The starting design is a nanobody modelled against a helical face of a DUF4398 domain-containing protein from an Anaerolineae bacterium.

Target: MEKLSPMQAIRDAARTRRKARKALKEAEKSQGKGREERIAEAKQAVEIADRSYTNAQRGFDALGGRKTSK

Starting design: QVQLVESGGGLVQAGASLRLSCAASGSSDLFKSGIDGWYRQAPGKQRELVAAISSSGSFTNYADSVKGRFTISRDRAKNMVYLQMNSLKPEDTAVYYCNFLSISGGRVTQSWGQGTQVTVSS

Backbone model:
């Protein structure tokens, strides 16, 4: 399977982070049973997406100077 | 509901390799959009992220302590996530948990496995 470029990884991680943030906002606006659980799950998704975005940026920065060896 | 089953754990010597597998069963909506991965918890410590992979495989994230030694991958057709663990160290000893996290339609859902023990002796 062909690997994506560092820029594509950043773009996809950013998109995933936006989806996680939207889910958090929806959970916070929601009512009824399970609201706290929905918020907690959405917060975890935001946390993982944020770390993944930071990791993708770190990889891109490392490659910007010819650090792309395996 | 979705159930996750981990396999591949065991007792090995330092320097050895193990391959963990996580099989998802149940709901067909599990892989629409999200981040799946492996966490571990050693006795007396908090559970920590080991490796994560996006649903498409487009990005991965590793704990600094495992970079260069562990590789996460997936088989989307089989709803499988794998963790190849090379150059194992005693400090990798922990219970390893699989996690599937889906983000779809403004909603997050997730499932956890029961865990598989990995023990690395010196």

Numbering is sequential along each chain, not an antibody scheme. The binder's CDR1 sets Ile35 against target Thr16 and Ile48, CDR2 reaches from target Asp12 to Ser52, and CDR3 covers the area around target Ala20 and Ala45. All structures and binding changes here are computed predictions, not observations. Substitutions are always in the binder, and each design is compared with the parent sequence, the best so far.

At the start, Ser33 grazes target Lys19, while Ser56 and Ser58 hydrogen-bond to target Asp12. If we introduce Ser33Asp, Ser56His and Ser58Met, the prediction is tighter binding. Asp33 forms salt bridges with target Arg15 and Lys19, Met58 lies along Leu4, Gln8 and Asp12, and His56 makes little contact. Binder Ser54 takes up hydrogen bonding to Asp12. Charge pairing plausibly contributes, though no substitution is isolated. This becomes the parent sequence.

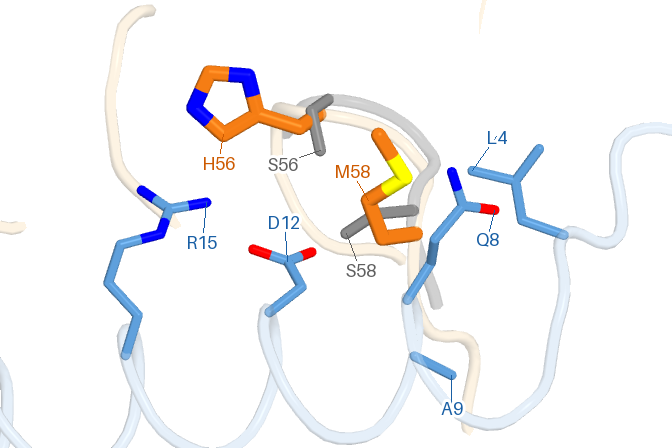
Ser58Met and Ser56His near target Leu4, Asp12 and Arg15, with old side chains gray, new ones orange and target residues blue. Here and below, any dashes link polar atoms that lie close in one sampled model; the description keeps to bonds found in a majority of the models.

Ser54Ile, Phe59Tyr and Asn61His alter CDR2, where Ser54 bonds to target Asp12, Phe59 covers Asp12, Ala13, Thr16 and Ser52, and Asn61 bonds to Ser52. Introducing them sharply lowers predicted affinity. Ile54 cannot replace the hydrogen bond, and Tyr59 and His61 shift toward target Asn55, which likely weakens the hold around Asp12.

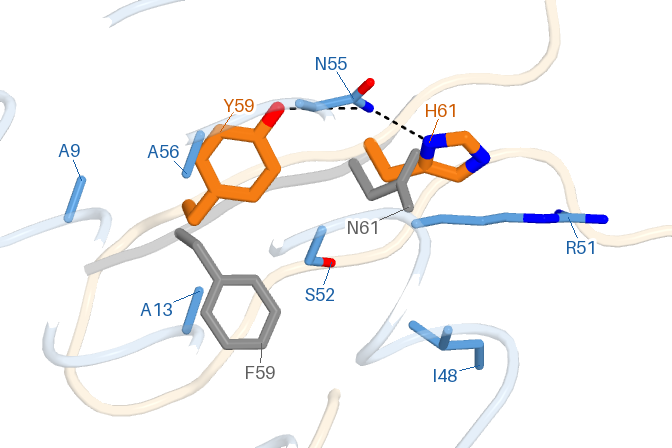
Phe59Tyr and Asn61His near target Ala13, Ser52 and Asn55.

Asp33Gly, Ile35Met and Leu101Tyr replace the partner of target Arg15 and Lys19, the contact with Thr16 and Ile48, and the contact with Gln44 and Ala45. For this binder, they are predicted to hinder binding greatly. The model finds no reliable placement, so lost charge pairing and crowding are only possible reasons.

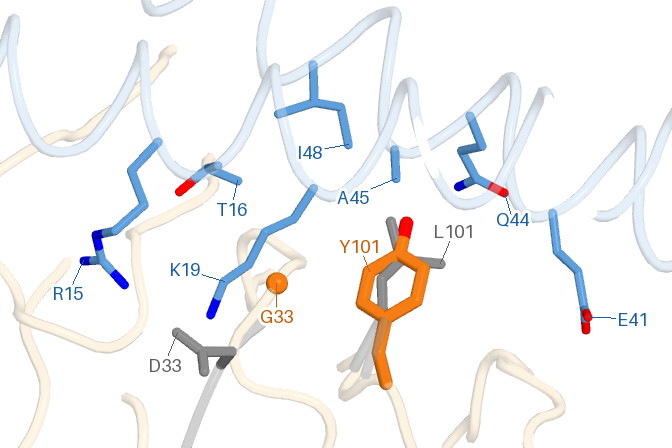
Asp33Gly and Leu101Tyr overlaid on the parent's pose, near target Arg15, Lys19 and Ala45.

Leu101Tyr, Ile103Val and Val108Leu resize the CDR3 residues facing target Gln44 and Ala45, Lys19 and Ala20, and Glu41, Ala42 and Ala45, respectively. Predicted affinity after these substitutions is much reduced. The binding arrangement is uncertain; perhaps this alanine-rich surface needs a close match in shape.

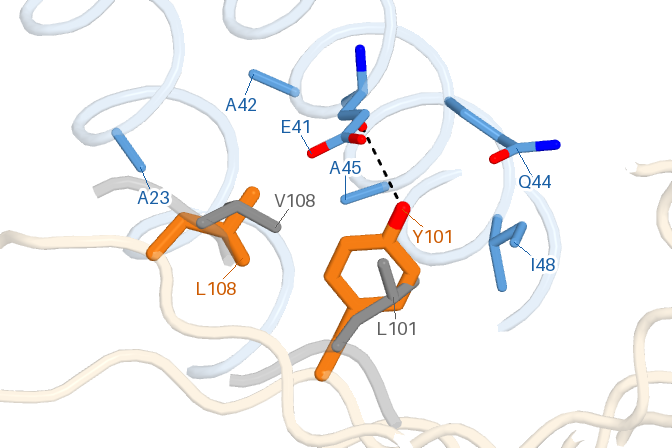
Val108Leu and Leu101Tyr near target Ala42, Gln44 and Ala45.

Asp33 pairs with target Arg15 and Lys19, Met58 touches Leu4, and Asn61 lies by Arg51 and Ser52. If we introduce Asp33Gln, Met58Asn and Asn61Asp, we expect much looser binding. Asn58 hydrogen-bonds to target Asp12 and Asp61 forms a salt bridge with Arg51, but Gln33 trades its salt bridges for a hydrogen bond to Lys19. The new charge pair apparently does not compensate.

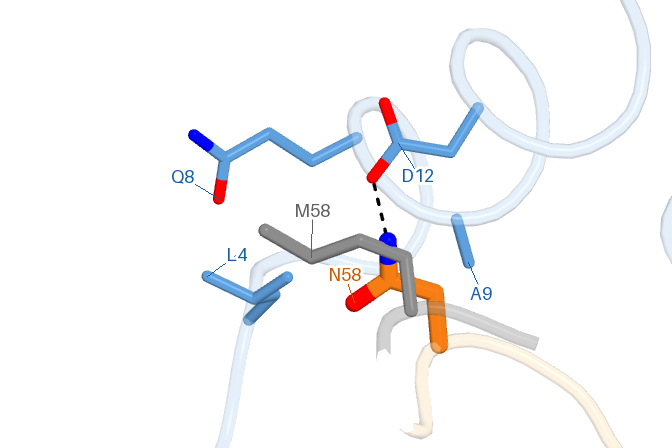
Met58Asn near target Leu4, Ala9 and Asp12.

Asp33Tyr, Ser54Lys and Leu101Val change the residues that meet target Arg15 and Lys19, Asp12, and Gln44 and Ala45. Introducing them lowers predicted affinity steeply. Lysine could in principle pair with Asp12, but no dependable complex emerges to show this or explain the loss.

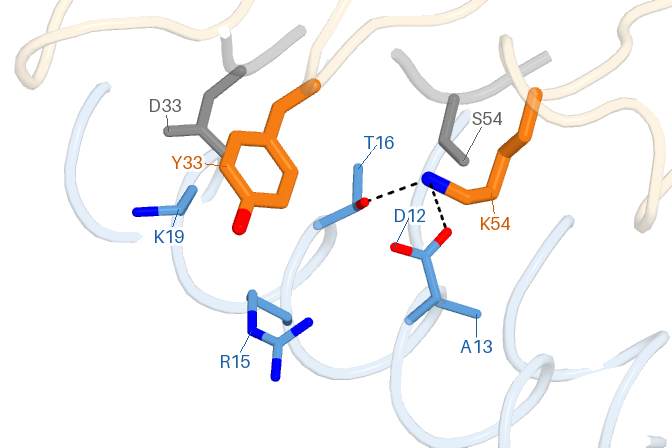
Asp33Tyr and Ser54Lys near target Asp12, Arg15 and Lys19.

Asp33Glu lengthens the acid beside target Arg15 and Lys19, Ile35Tyr enlarges the residue on Thr16 and Ile48, and Thr60Gln replaces a faint contact with Ser52. For this binder, the set is predicted to hinder binding. Glu33 keeps Lys19 and bonds to Thr16 but loses Arg15, Tyr35 extends to Ala49 and Ser52, and the Gln60 backbone bonds to Asn55. Binder Ser54 and Met58 leave target Asp12, suggesting that the added bulk displaces CDR2.

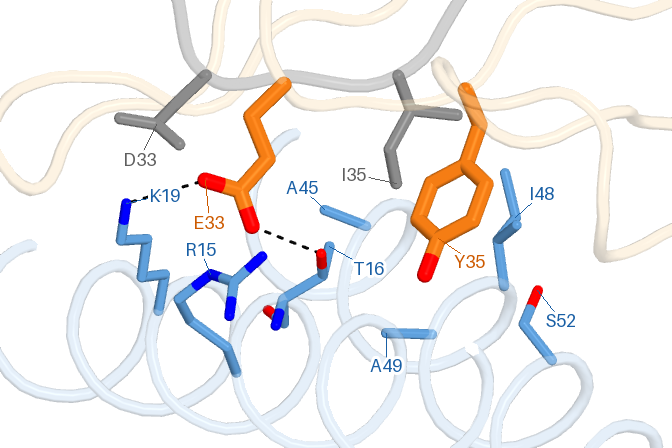
Ile35Tyr and Asp33Glu near target Thr16, Lys19 and Ile48.

Phe59Arg, Val108Met and Thr109Ser replace the ring over target Ala13 and Thr16, the valine against Ala42 and Ala45, and a light touch on Glu41. Predicted affinity afterward is greatly reduced. No trustworthy pose results, although a charged arginine seems ill-suited to the ring's largely nonpolar site.

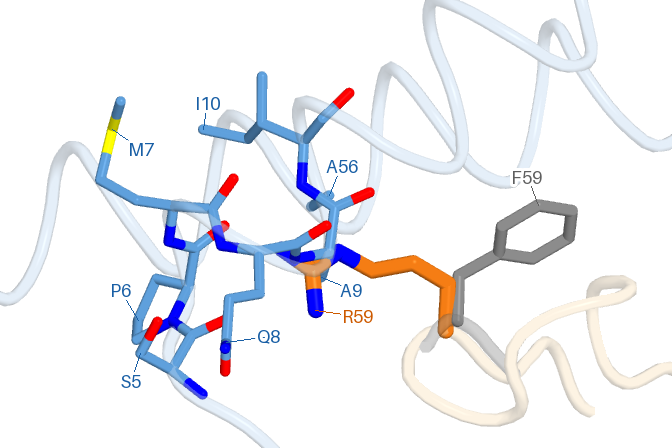
Phe59Arg overlaid on the parent's pose, near target Gln8, Ala9 and Ala56.

Gly57 has no lasting contact, Phe59 covers target Ala13 and Thr16, and Gly106 skims Ala23 and Glu26. If we introduce Gly57Ser, Phe59Ile and Gly106Leu, the model predicts much looser binding. Ser57 reaches target Ala9 and Leu106 meets Lys22 and Glu26. However, both Ile59 and binder Ile35 are now off Thr16, and Ser54 loses its bond to Asp12, probably outweighing the gains.

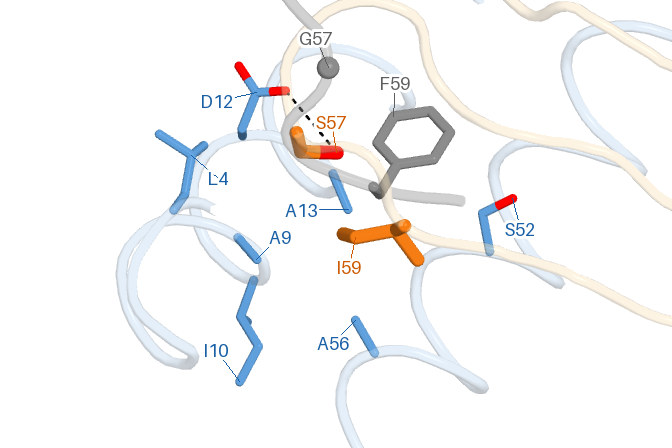
Phe59Ile and Gly57Ser near target Ala9, Asp12 and Ala13.

Ile35Met, His56Tyr and Gln110Lys affect the contact with target Thr16 and Ile48, a slight one with Asp12 and Arg15, and hydrogen bonds to Glu41 and Gln44. Introducing them substantially lowers expected affinity. The binder's position is unresolved, so the cause stays open.

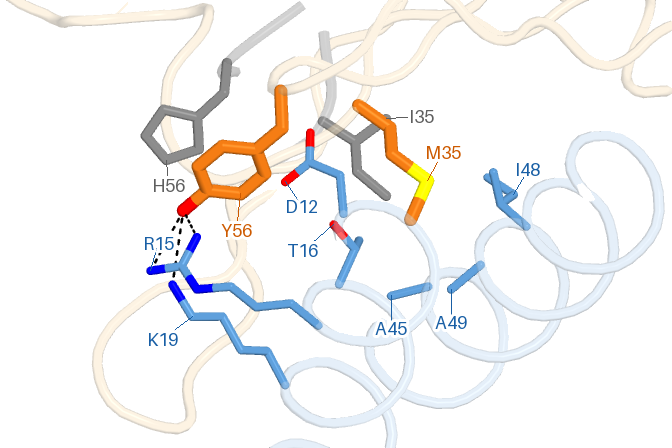
Ile35Met and His56Tyr near target Arg15, Thr16 and Ile48.

His56Trp and Gly106Tyr put large rings at positions that only brush target Asp12 and Arg15, and Ala23 and Glu26, while Ile103Val trims the residue on Lys19 and Ala20. For this binder, they strongly hinder predicted binding. The rings hardly engage, and Val103 keeps the same partners. Elsewhere, binder Tyr39, Phe59 and Asn61 lose target Gln44, Thr16 and a bond to Ser52, respectively, for reasons the local contacts do not reveal.

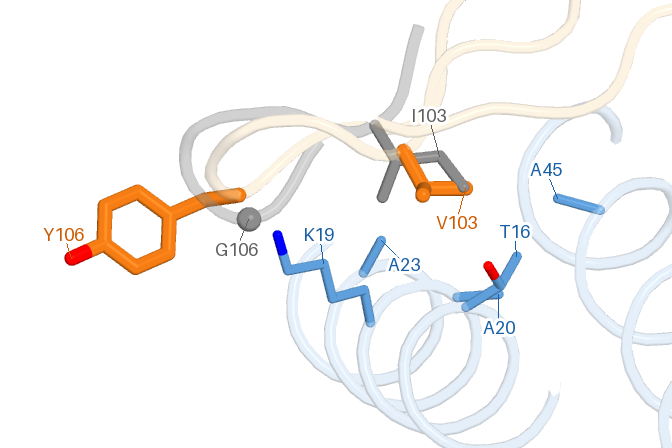
Ile103Val and Gly106Tyr near target Lys19, Ala20 and Ala23.

Leu101Ile and Val108Ile reshape the residues flanking target Ala45, and Gly105Asn changes one with no stable partner. Computed affinity after these substitutions is far lower. Ile101 makes only glancing contact, Ile108 leaves target Ala45 for Ala23, and Asn105 stays unengaged. Even conservative changes appear able to loosen this patch.

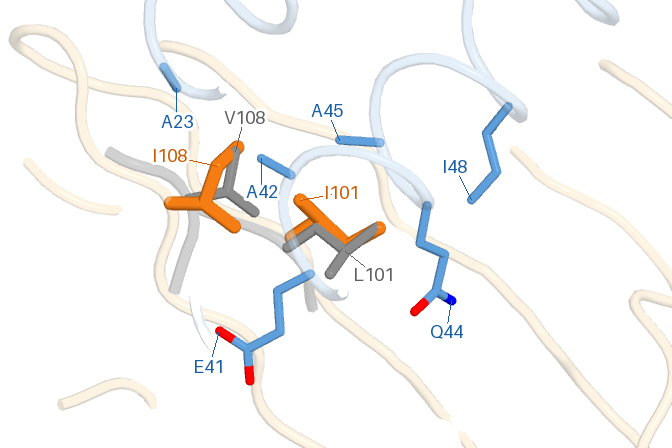
Val108Ile and Leu101Ile near target Ala23, Gln44 and Ala45.

Binder Ala52 just reaches target Ile48, Phe59 covers Ala13 and Thr16, and Asn61 bonds to target Ser52. If we introduce Ala52Leu, Phe59Leu and Asn61Ser, predicted binding is far looser. The complex is too uncertain to interpret, though losing the ring may contribute.

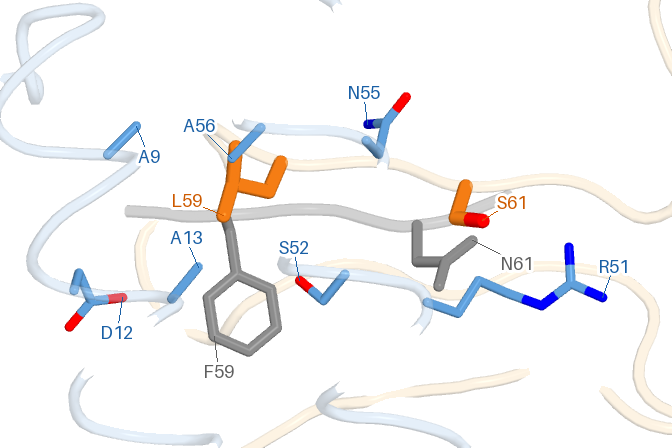
Phe59Leu and Asn61Ser near target Ala13, Arg51 and Ser52.

Leu30Asp changes a residue without persistent contact, Phe59Trp enlarges the ring over target Ala13 and Thr16, and Gly106Glu adds an acid near Ala23 and Glu26. Introducing them raises predicted affinity. Trp59 retains phenylalanine's partners, adds target Ile48 and hydrogen-bonds to Thr16. Glu106 forms a salt bridge with Lys22 despite the like charge of nearby Glu26, and Asp30 stays unengaged. Either new interaction could explain the gain. This becomes the parent sequence.

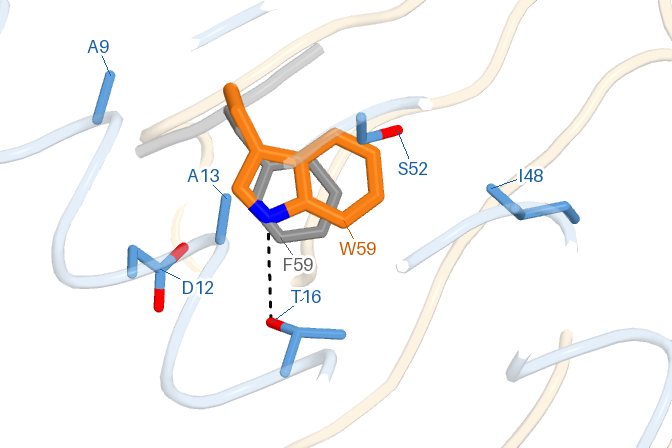
Phe59Trp near target Ala13, Thr16 and Ile48.

His56Thr, Met58Ser and Gly105Arg change a marginal contact with target Asp12 and Arg15, a contact with Leu4 and Asp12, and an unengaged position. For this binder, they are predicted to be roughly binding-neutral. Ser58 keeps both partners and hydrogen-bonds to Asp12, while Thr56 and Arg105 do little. His56 and Met58 therefore seem dispensable, hinting that Asp33 drove the earlier gain. The parent sequence stays.

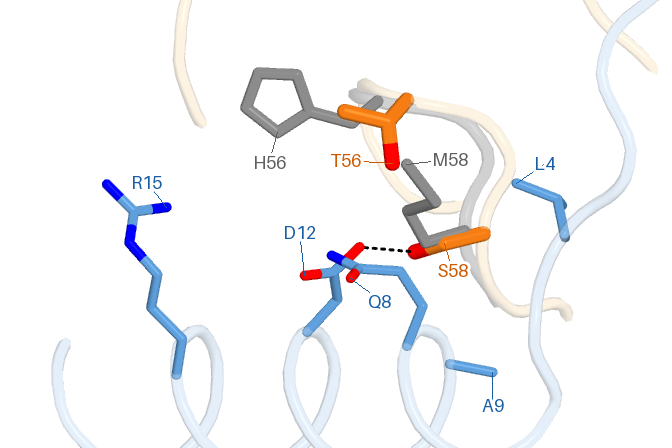
Met58Ser and His56Thr near target Leu4, Gln8 and Asp12.

His56 lightly touches target Asp12 and Arg15, Ser102 has no regular partner, and Gln110 bonds to Glu41 and Gln44. Predicted affinity after His56Thr, Ser102Gln and Gln110Glu is severely reduced. No convincing pose forms. Since Thr56 was tolerated before, suspicion falls on the CDR3 substitutions, perhaps through repulsion between Glu110 and target Glu41.

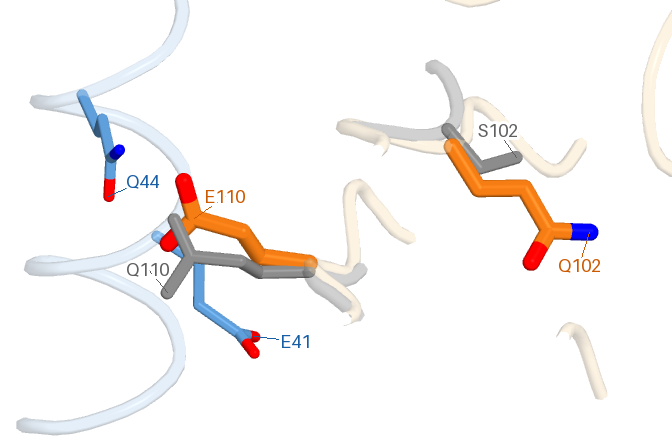
Gln110Glu and Ser102Gln overlaid on the parent's pose, near target Glu41 and Gln44.

The best design carries Leu30Asp, Ser33Asp, Ser56His, Ser58Met, Phe59Trp and Gly106Glu. It is predicted to bind far better than the start, with moderate confidence in its interface.

Final design: QVQLVESGGGLVQAGASLRLSCAASGSSDDFKDGIDGWYRQAPGKQRELVAAISSHGMWTNYADSVKGRFTISRDRAKNMVYLQMNSLKPEDTAVYYCNFLSISGERVTQSWGQGTQVTVSS

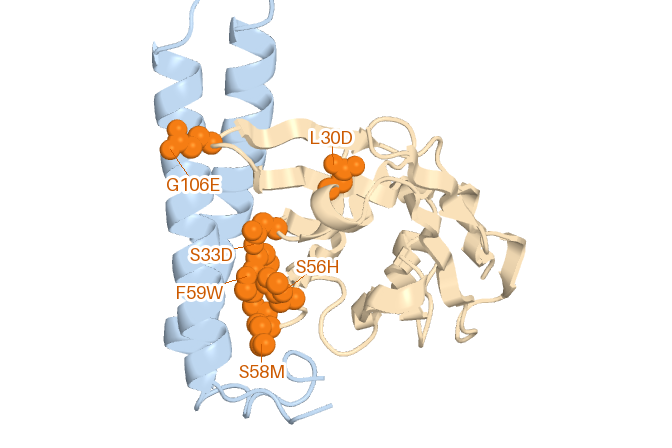
The final complex, with the target pale blue, the binder pale orange and side chains that differ from the start as orange spheres.

The predictions favor a binder with a snug nonpolar center and acids facing the target's basic residues. Trp59 and Ile35 cover target Thr16 and Ile48, while Leu101, Ile103 and Val108 fit the surface around Ala20 and Ala45. Asp33 pairs with target Arg15 and Lys19, and Glu106 with Lys22. Neutral polar residues supply hydrogen bonds: Ser54 to target Asp12, Asn61 to Ser52 and Asn55, and Tyr39 and Gln110 to Gln44. Binder positions 56, 58 and 105 allow some variation.

Because substitutions came in groups, the cautions are tentative. The predictions disfavor replacing Asp33 or Ser54, reshaping the aliphatic residues at 35, 101, 103 and 108, or putting a charge at 110. At 59 they favor tryptophan or phenylalanine over tyrosine, arginine or an aliphatic side chain, and new contacts at the edge tend not to repay losing target Asp12 and Thr16.